# Designing a minibinder for ribosomal protein bS20

How does a binder grip a helical surface crowded with arginine and lysine? These side chains are flexible, positively charged and comfortable in water, and they lie among threonines and scattered nonpolar residues. This is the problem posed by the small ribosomal subunit protein bS20 of Wolinella succinogenes.

Target sequence: MANHKSAEKRIRQTLKRTERNRYYRTRIKNITKAVKEAVASNDATKAEEALKVANKDLHKFVSKGILPKNTAARKVSRLHASVKKLSAQIA

Starting minibinder, 93 residues: EVEYLARLVRYITRAARFPTYADRVIIGYARWYERVRRRLRRLLARPDGESSDYLDEKDDIEGDLRQVEQSLRRPRPVIEDRARAYGLGRYVQ

Predicted starting complex, target first:
């Protein structure tokens, strides 16, 4: 049975870990948003650059254990498809 | 394990007349868990399954679910001690 000091420490550790995870999930959301916004603005160059950043950063998060490998692959694939569609429309 | 912990916290929520700081934190995580589960139920009810927007929301929900599940698992000893403090020991494994 945890004492008061041990219980406070465990709760603080939980809050710290939760905040760390929220930070990375916000990073993922912003990376994804940058690609989608570039596509929405019909800026193929910006969309391609944002896609390169997304591919690099999402797979970095996989190696850090933040994001499952299959989830990152699906996110990149869907973003890639949207950028490819834009490039085909402009070409 | 997560559903067991969420169930214990629901009992704590009903029992806690004067919740401690620890109680408020674990109650908040259980409420967050229920919000994410509601998002999942709404997603599964959508008629546009397998669309890009559907799949993006599914991935976001699964990420949030993983996060809140860890936030409930991590303080398991605290959740069980708080349950015992409210006379709910019969529900502790």
């Amino acid at each position: 049975m945890a004492n008061h000091k041990s219980a406070e420490k465990r709760i603080r550790q939980t809050l710290k870990r939760t905040e760390r995870n929220r930070y990375y999930r916000t990073r993922i959301k912003n990376i994804t948003k940058a690609v989608k916004e570039a596509v929405a603005s019909n800026d193929a160059t910006k969309a391609e650059e944002a896609l390169k950043v997304a591919n690099k950063d999402l797979h970095k998060f996989v190696s850090k254990g933040i994001l499952p490998k299959n989830t990152a692959a699906r996110k990149v694939s869907r973003l890639h498809a949207s950028v490819k569609k834009l490039s085909a429309q402009i070409a | 394990e997560v559903e067991y912990l969420a169930r214990l916290v629901r009992y704590i929520t009903r029992a806690a007349r004067f919740p401690t700081y620890a109680d408020r934190v674990i109650i908040g995580y259980a409420r967050w868990y229920e919000r994410v589960r509601r998002r999942l139920r709404r997603l599964l009810a959508r008629p546009d399954g397998e669309s890009s927007d559907y799949l993006d929301e599914k991935d976001d929900i699964e990420g949030d679910l993983r996060q809140v599940e860890q936030s409930l698992r991590r303080p398991r000893p605290v959740i069980e001690d708080r349950a015992r403090a409210y006379g709910l020991g019969r529900y502790v494994q």

Structures and binding changes alike come from computer prediction, not from laboratory measurement. Each step makes one edit to the parent, the best design so far, and is judged against it.

## Step 1: R84D

What follows from reversing the charge of binder Arg84, in helix 3?

Result: R84D is predicted to impair binding, so the parent stays. Arg84 only grazes target Met1. The variant cannot be placed reliably on the target, so its contacts offer no explanation.

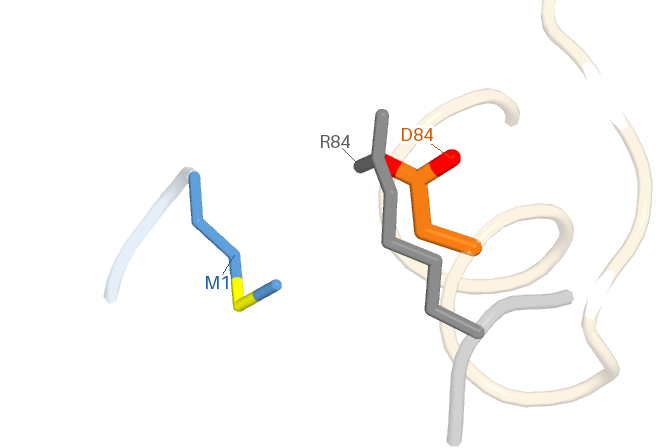
R84D laid onto the parent's pose near target Met1, with the old side chain gray, the new one orange and the target's residues blue. Dashes in these pictures mark polar contacts in a single prediction; only those that persist from model to model count as bonds in the text.

## Step 2: P75L

How does leucine compare with proline at binder position 75, in helix 3?

Result: P75L is predicted to improve binding greatly and is carried forward. Proline rests against target Thr14, while leucine also reaches target Ile11, probably burying more nonpolar surface. Leucine may also suit the helix better. Among other shifts, binder Tyr29 gains contact with target Leu15 and a hydrogen bond to the Thr14 backbone.

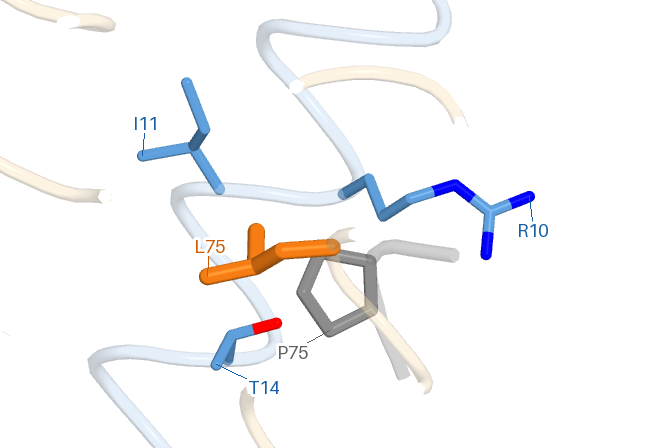
P75L with target Arg10, Ile11 and Thr14.

## Step 3: G63R

What happens when binder Gly63, in helix 3, becomes arginine?

Result: G63R leaves predicted binding about the same and is dropped. Glycine hardly meets target Arg25. Arginine brings a like charge near it, and binder Asp60 loses its salt bridge there, possibly offsetting any benefit of a larger side chain.

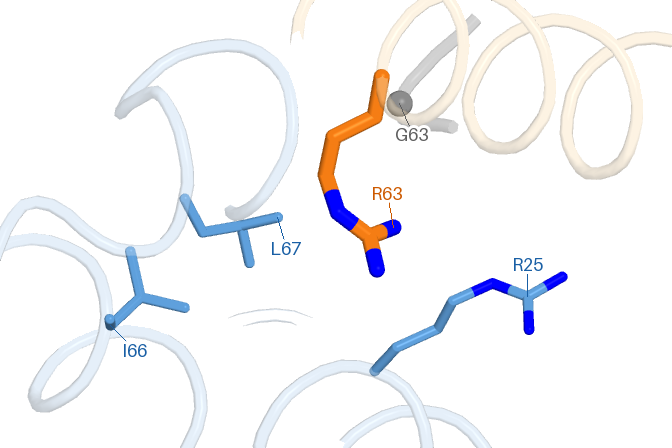
G63R with target Arg25, Ile66 and Leu67.

## Step 4: L75N

What if binder Leu75 becomes asparagine, similar in size but polar?

Result: Binding is predicted to be impaired by L75N, so leucine stays. Asparagine touches target Arg10 and hydrogen-bonds to Thr14 but gives up Ile11. The polar bond apparently cannot replace that nonpolar contact.

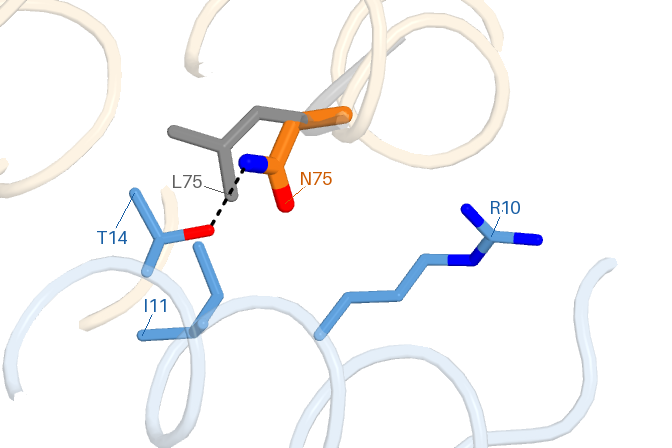
L75N with target Arg10, Ile11 and Thr14.

## Step 5: A16G

What does removing the methyl group of binder Ala16, in a loop, do?

Result: A16G makes little predicted difference, and the parent stands. Neither residue keeps in contact with the target.

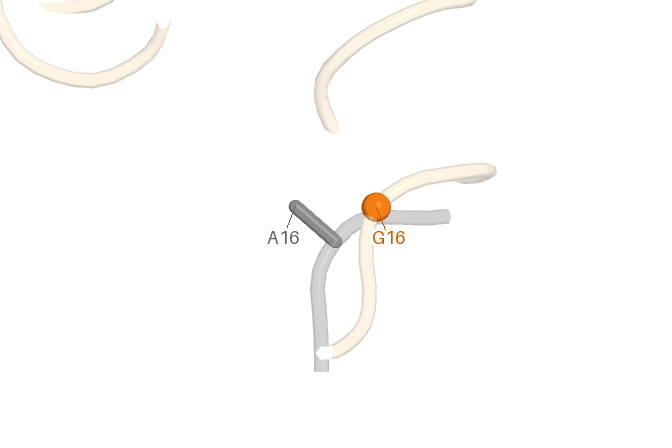
A16G, with no target residue near enough to draw.

## Step 6: P77E

How does glutamate fare in place of binder Pro77, in helix 3?

Result: Predicted binding holds level with P77E, which is not kept. Proline lies against target Arg10, whereas glutamate finds no lasting partner despite its complementary charge. Binder Leu75 picks up contact with Arg10, perhaps compensating.

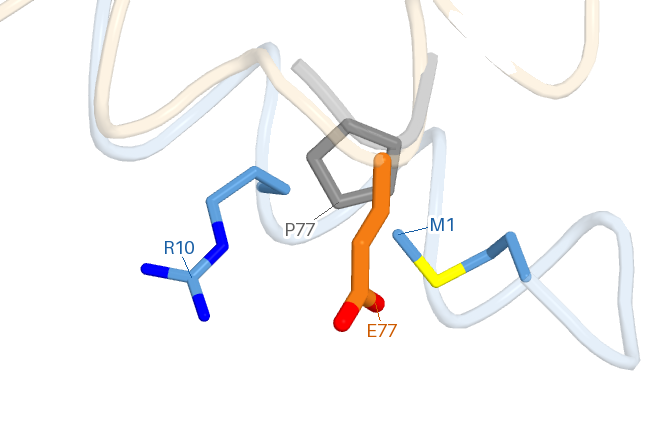
P77E with target Met1 and Arg10.

## Step 7: D64E

What comes of lengthening binder Asp64, in helix 3, by a methylene group?

Result: D64E is predicted to improve binding and joins the parent. Both acids form a salt bridge with target Arg25, but glutamate also lies against it, so the extra reach probably gives a closer fit. Binder Gln67 gains a hydrogen bond to Arg25, while binder Asp60 switches its salt bridge from Arg25 to target Lys75.

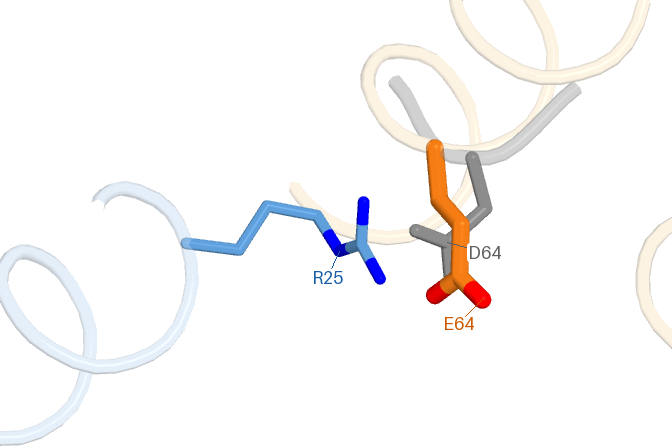
D64E with target Arg25.

## Step 8: S52N

What if binder Ser52, in helix 3, becomes the larger asparagine?

Result: S52N is predicted to be neutral, so serine remains. Asparagine settles against target Arg78, which serine only brushes, but this contact seems to add little.

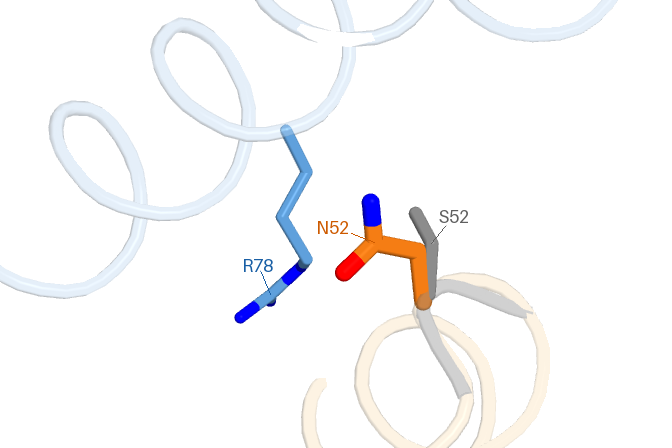
S52N with target Arg78.

## Step 9: R74E

How does a charge reversal at binder Arg74, in helix 3, play out?

Result: R74E scarcely alters predicted binding and is set aside. Glutamate turns a like-charge pairing with target Arg17 into a salt bridge, hydrogen-bonds to target Thr14 and keeps the backbone hydrogen bond with target Arg10. These favorable-looking contacts do not explain the flat outcome.

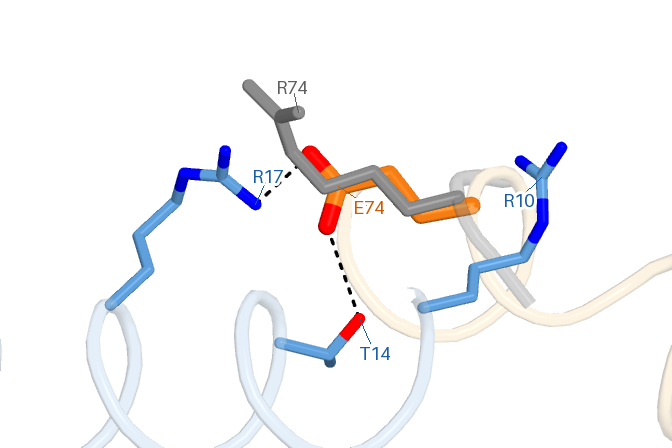
R74E with target Arg10, Thr14 and Arg17.

## Step 10: D56E

What does a longer acid do at binder Asp56, in helix 3?

Result: No real change in binding is predicted for D56E, and aspartate stays. Aspartate pairs with target Lys36 and Arg78, glutamate with target Lys75 and Arg78. This looks like an even trade.

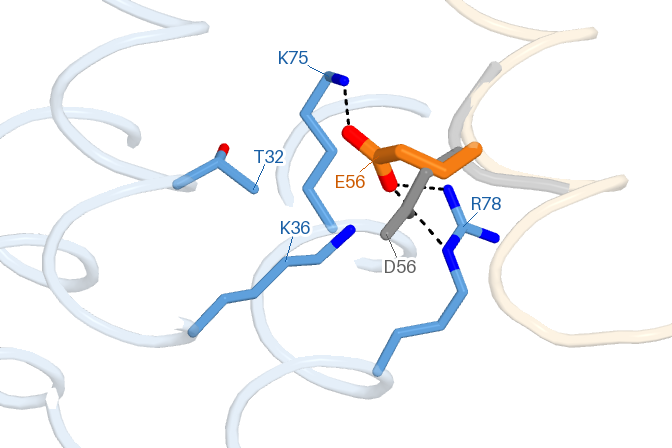
D56E with target Thr32, Lys36, Lys75 and Arg78.

## Step 11: S52Q

How does glutamine, a longer amide, fare at binder Ser52?

Result: S52Q roughly matches the parent in predicted binding and is dropped. Like asparagine, glutamine makes fuller contact with target Arg78 than serine does, without evident benefit.

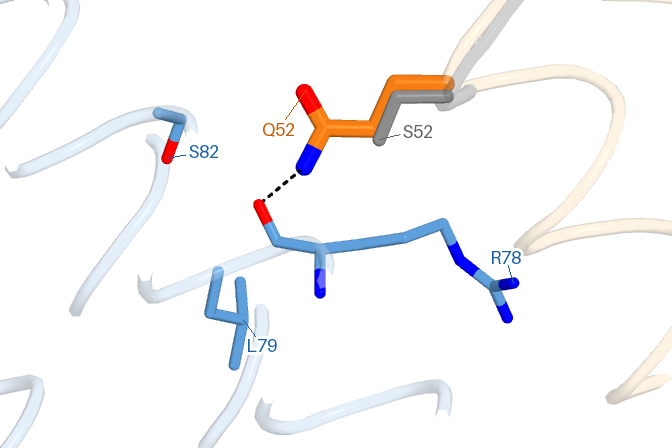
S52Q with target Arg78, Leu79 and Ser82.

## Step 12: Y21K

What happens if lysine replaces binder Tyr21, in helix 2?

Result: Predicted binding is essentially unchanged by Y21K, so the parent stands. Tyrosine only skims target Ile11 and Leu15, and lysine holds no contact, suggesting there is little to lose.

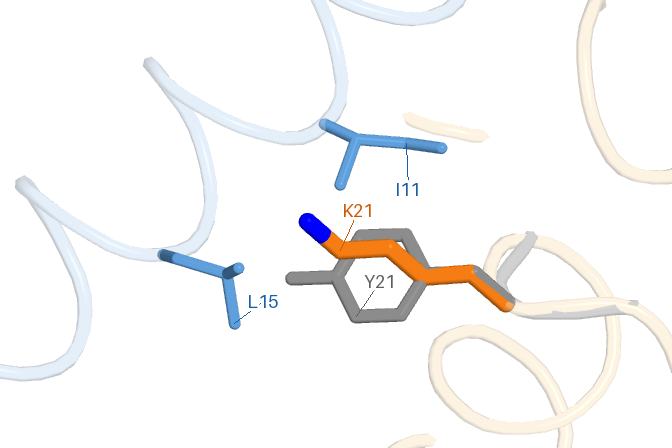
Y21K with target Ile11 and Leu15.

## Step 13: R74Q

What if binder Arg74 becomes uncharged glutamine?

Result: R74Q is predicted neither to improve nor to impair binding, and arginine stays. Glutamine removes the like charge near target Arg17, hydrogen-bonds to target Thr14 and preserves the backbone bond with target Arg10. Positive, negative and neutral residues all keep that bond, which may explain the tolerance.

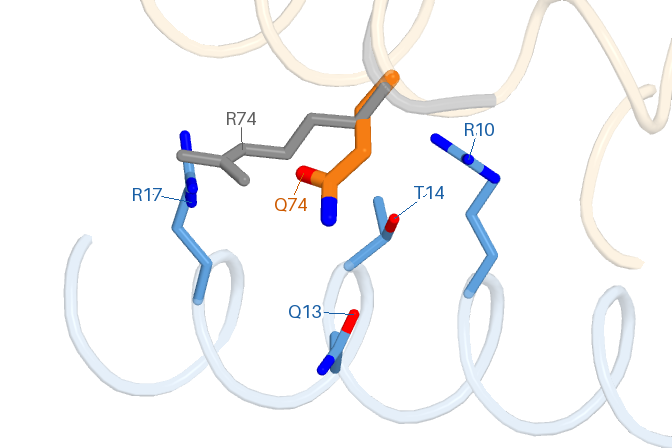
R74Q with target Arg10, Gln13, Thr14 and Arg17.

## Step 14: W32Y

How does a smaller aromatic residue compare with binder Trp32, in helix 2?

Result: W32Y has little effect on predicted binding and is not kept. Tryptophan's contact with target Thr18 gives way to tyrosine's hydrogen bond with target Arg25, apparently of similar worth.

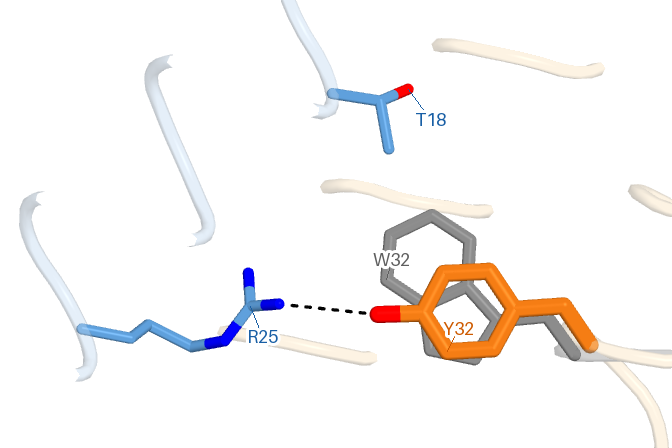
W32Y with target Thr18 and Arg25.

## Step 15: G63L

What happens when binder Gly63 becomes leucine?

Result: Binding is predicted to improve with G63L, which becomes the parent. Where glycine has no consistent contact, leucine nestles against target Arg25 and the loop residue Leu67. Binder Arg66 also gains contact with target Pro68. Since arginine at position 63 brings no gain, albeit in an earlier parent, uncharged bulk probably suits this gap.

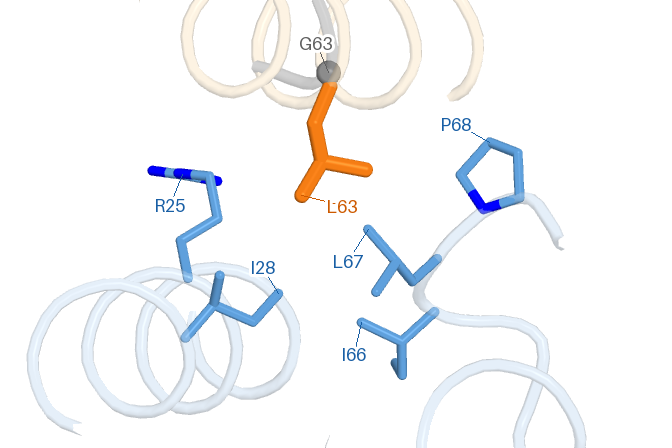
G63L with target Arg25, Ile28, Ile66, Leu67 and Pro68.

## Step 16: Y21L

How does an aliphatic side chain fare at binder Tyr21?

Result: Y21L leaves predicted binding about level, and tyrosine stays. Leucine loses the faint contact with target Ile11 and Leu15, as lysine does, again suggesting a peripheral position.

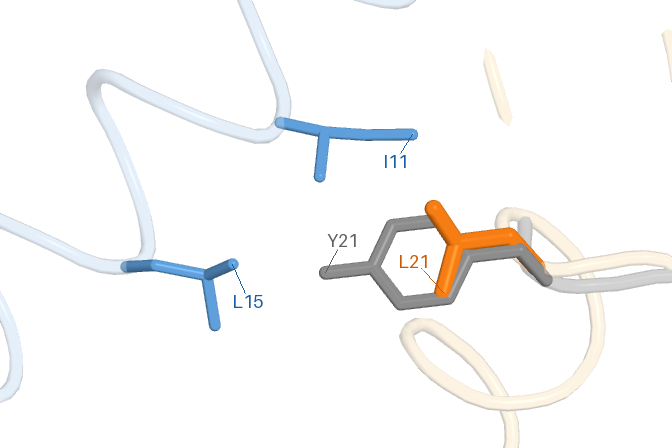
Y21L with target Ile11 and Leu15.

## Step 17: A22L

What does enlarging binder Ala22, in helix 2, to leucine do?

Result: A22L is predicted to be neutral and is dropped. Alanine lightly touches target Ile11, whereas leucine meets target Glu8. Binder Val78 loses its contact with Ile11, which may cancel any gain.

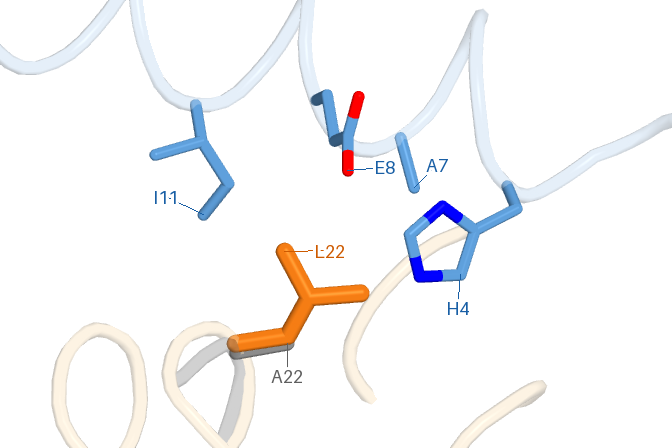
A22L with target His4, Ala7, Glu8 and Ile11.

## The final design

The best design carries P75L, D64E and G63L. It is predicted to bind far better than the start, and its interface is modelled with confidence.

Final sequence: EVEYLARLVRYITRAARFPTYADRVIIGYARWYERVRRRLRRLLARPDGESSDYLDEKDDIELELRQVEQSLRRLRPVIEDRARAYGLGRYVQ

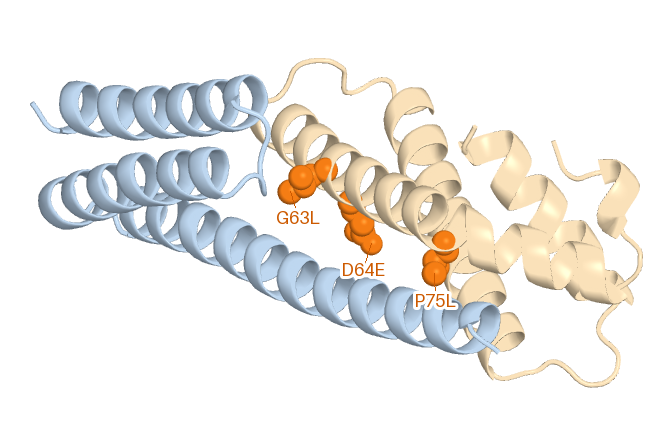
The final complex, with the target pale blue, the binder pale orange and the side chains changed by P75L, D64E and G63L as orange spheres.

## What this target wants

The predictions favor a binder whose helix 3 combines acids with well-placed nonpolar side chains. Leucine is preferred at position 75, against target Ile11 and Thr14, and at position 63, against target Arg25 and Leu67. Glutamate at position 64 offers Arg25 both opposite charge and close contact.

In the modelled complex, binder Asp53, Asp56, Asp59 and Asp60 face the basic cluster of target Lys36, Arg74, Lys75 and Arg78. Binder Val25, Tyr29, Trp32 and Val78 cover the target helix from Ala7 to Thr18. Most of these acidic and hydrophobic positions go unedited, so their importance is inferred from contacts.

The predictions argue against asparagine at binder position 75 and, for unclear reasons, aspartate at 84. They also disfavor keeping proline at 75 or glycine at 63. The edits tried at 16, 21, 22, 32, 52, 56, 74 and 77 change little, even when they add a salt bridge or hydrogen bond. With the acidic face in place, the predictions favor closer packing around target Ile11 and Arg25.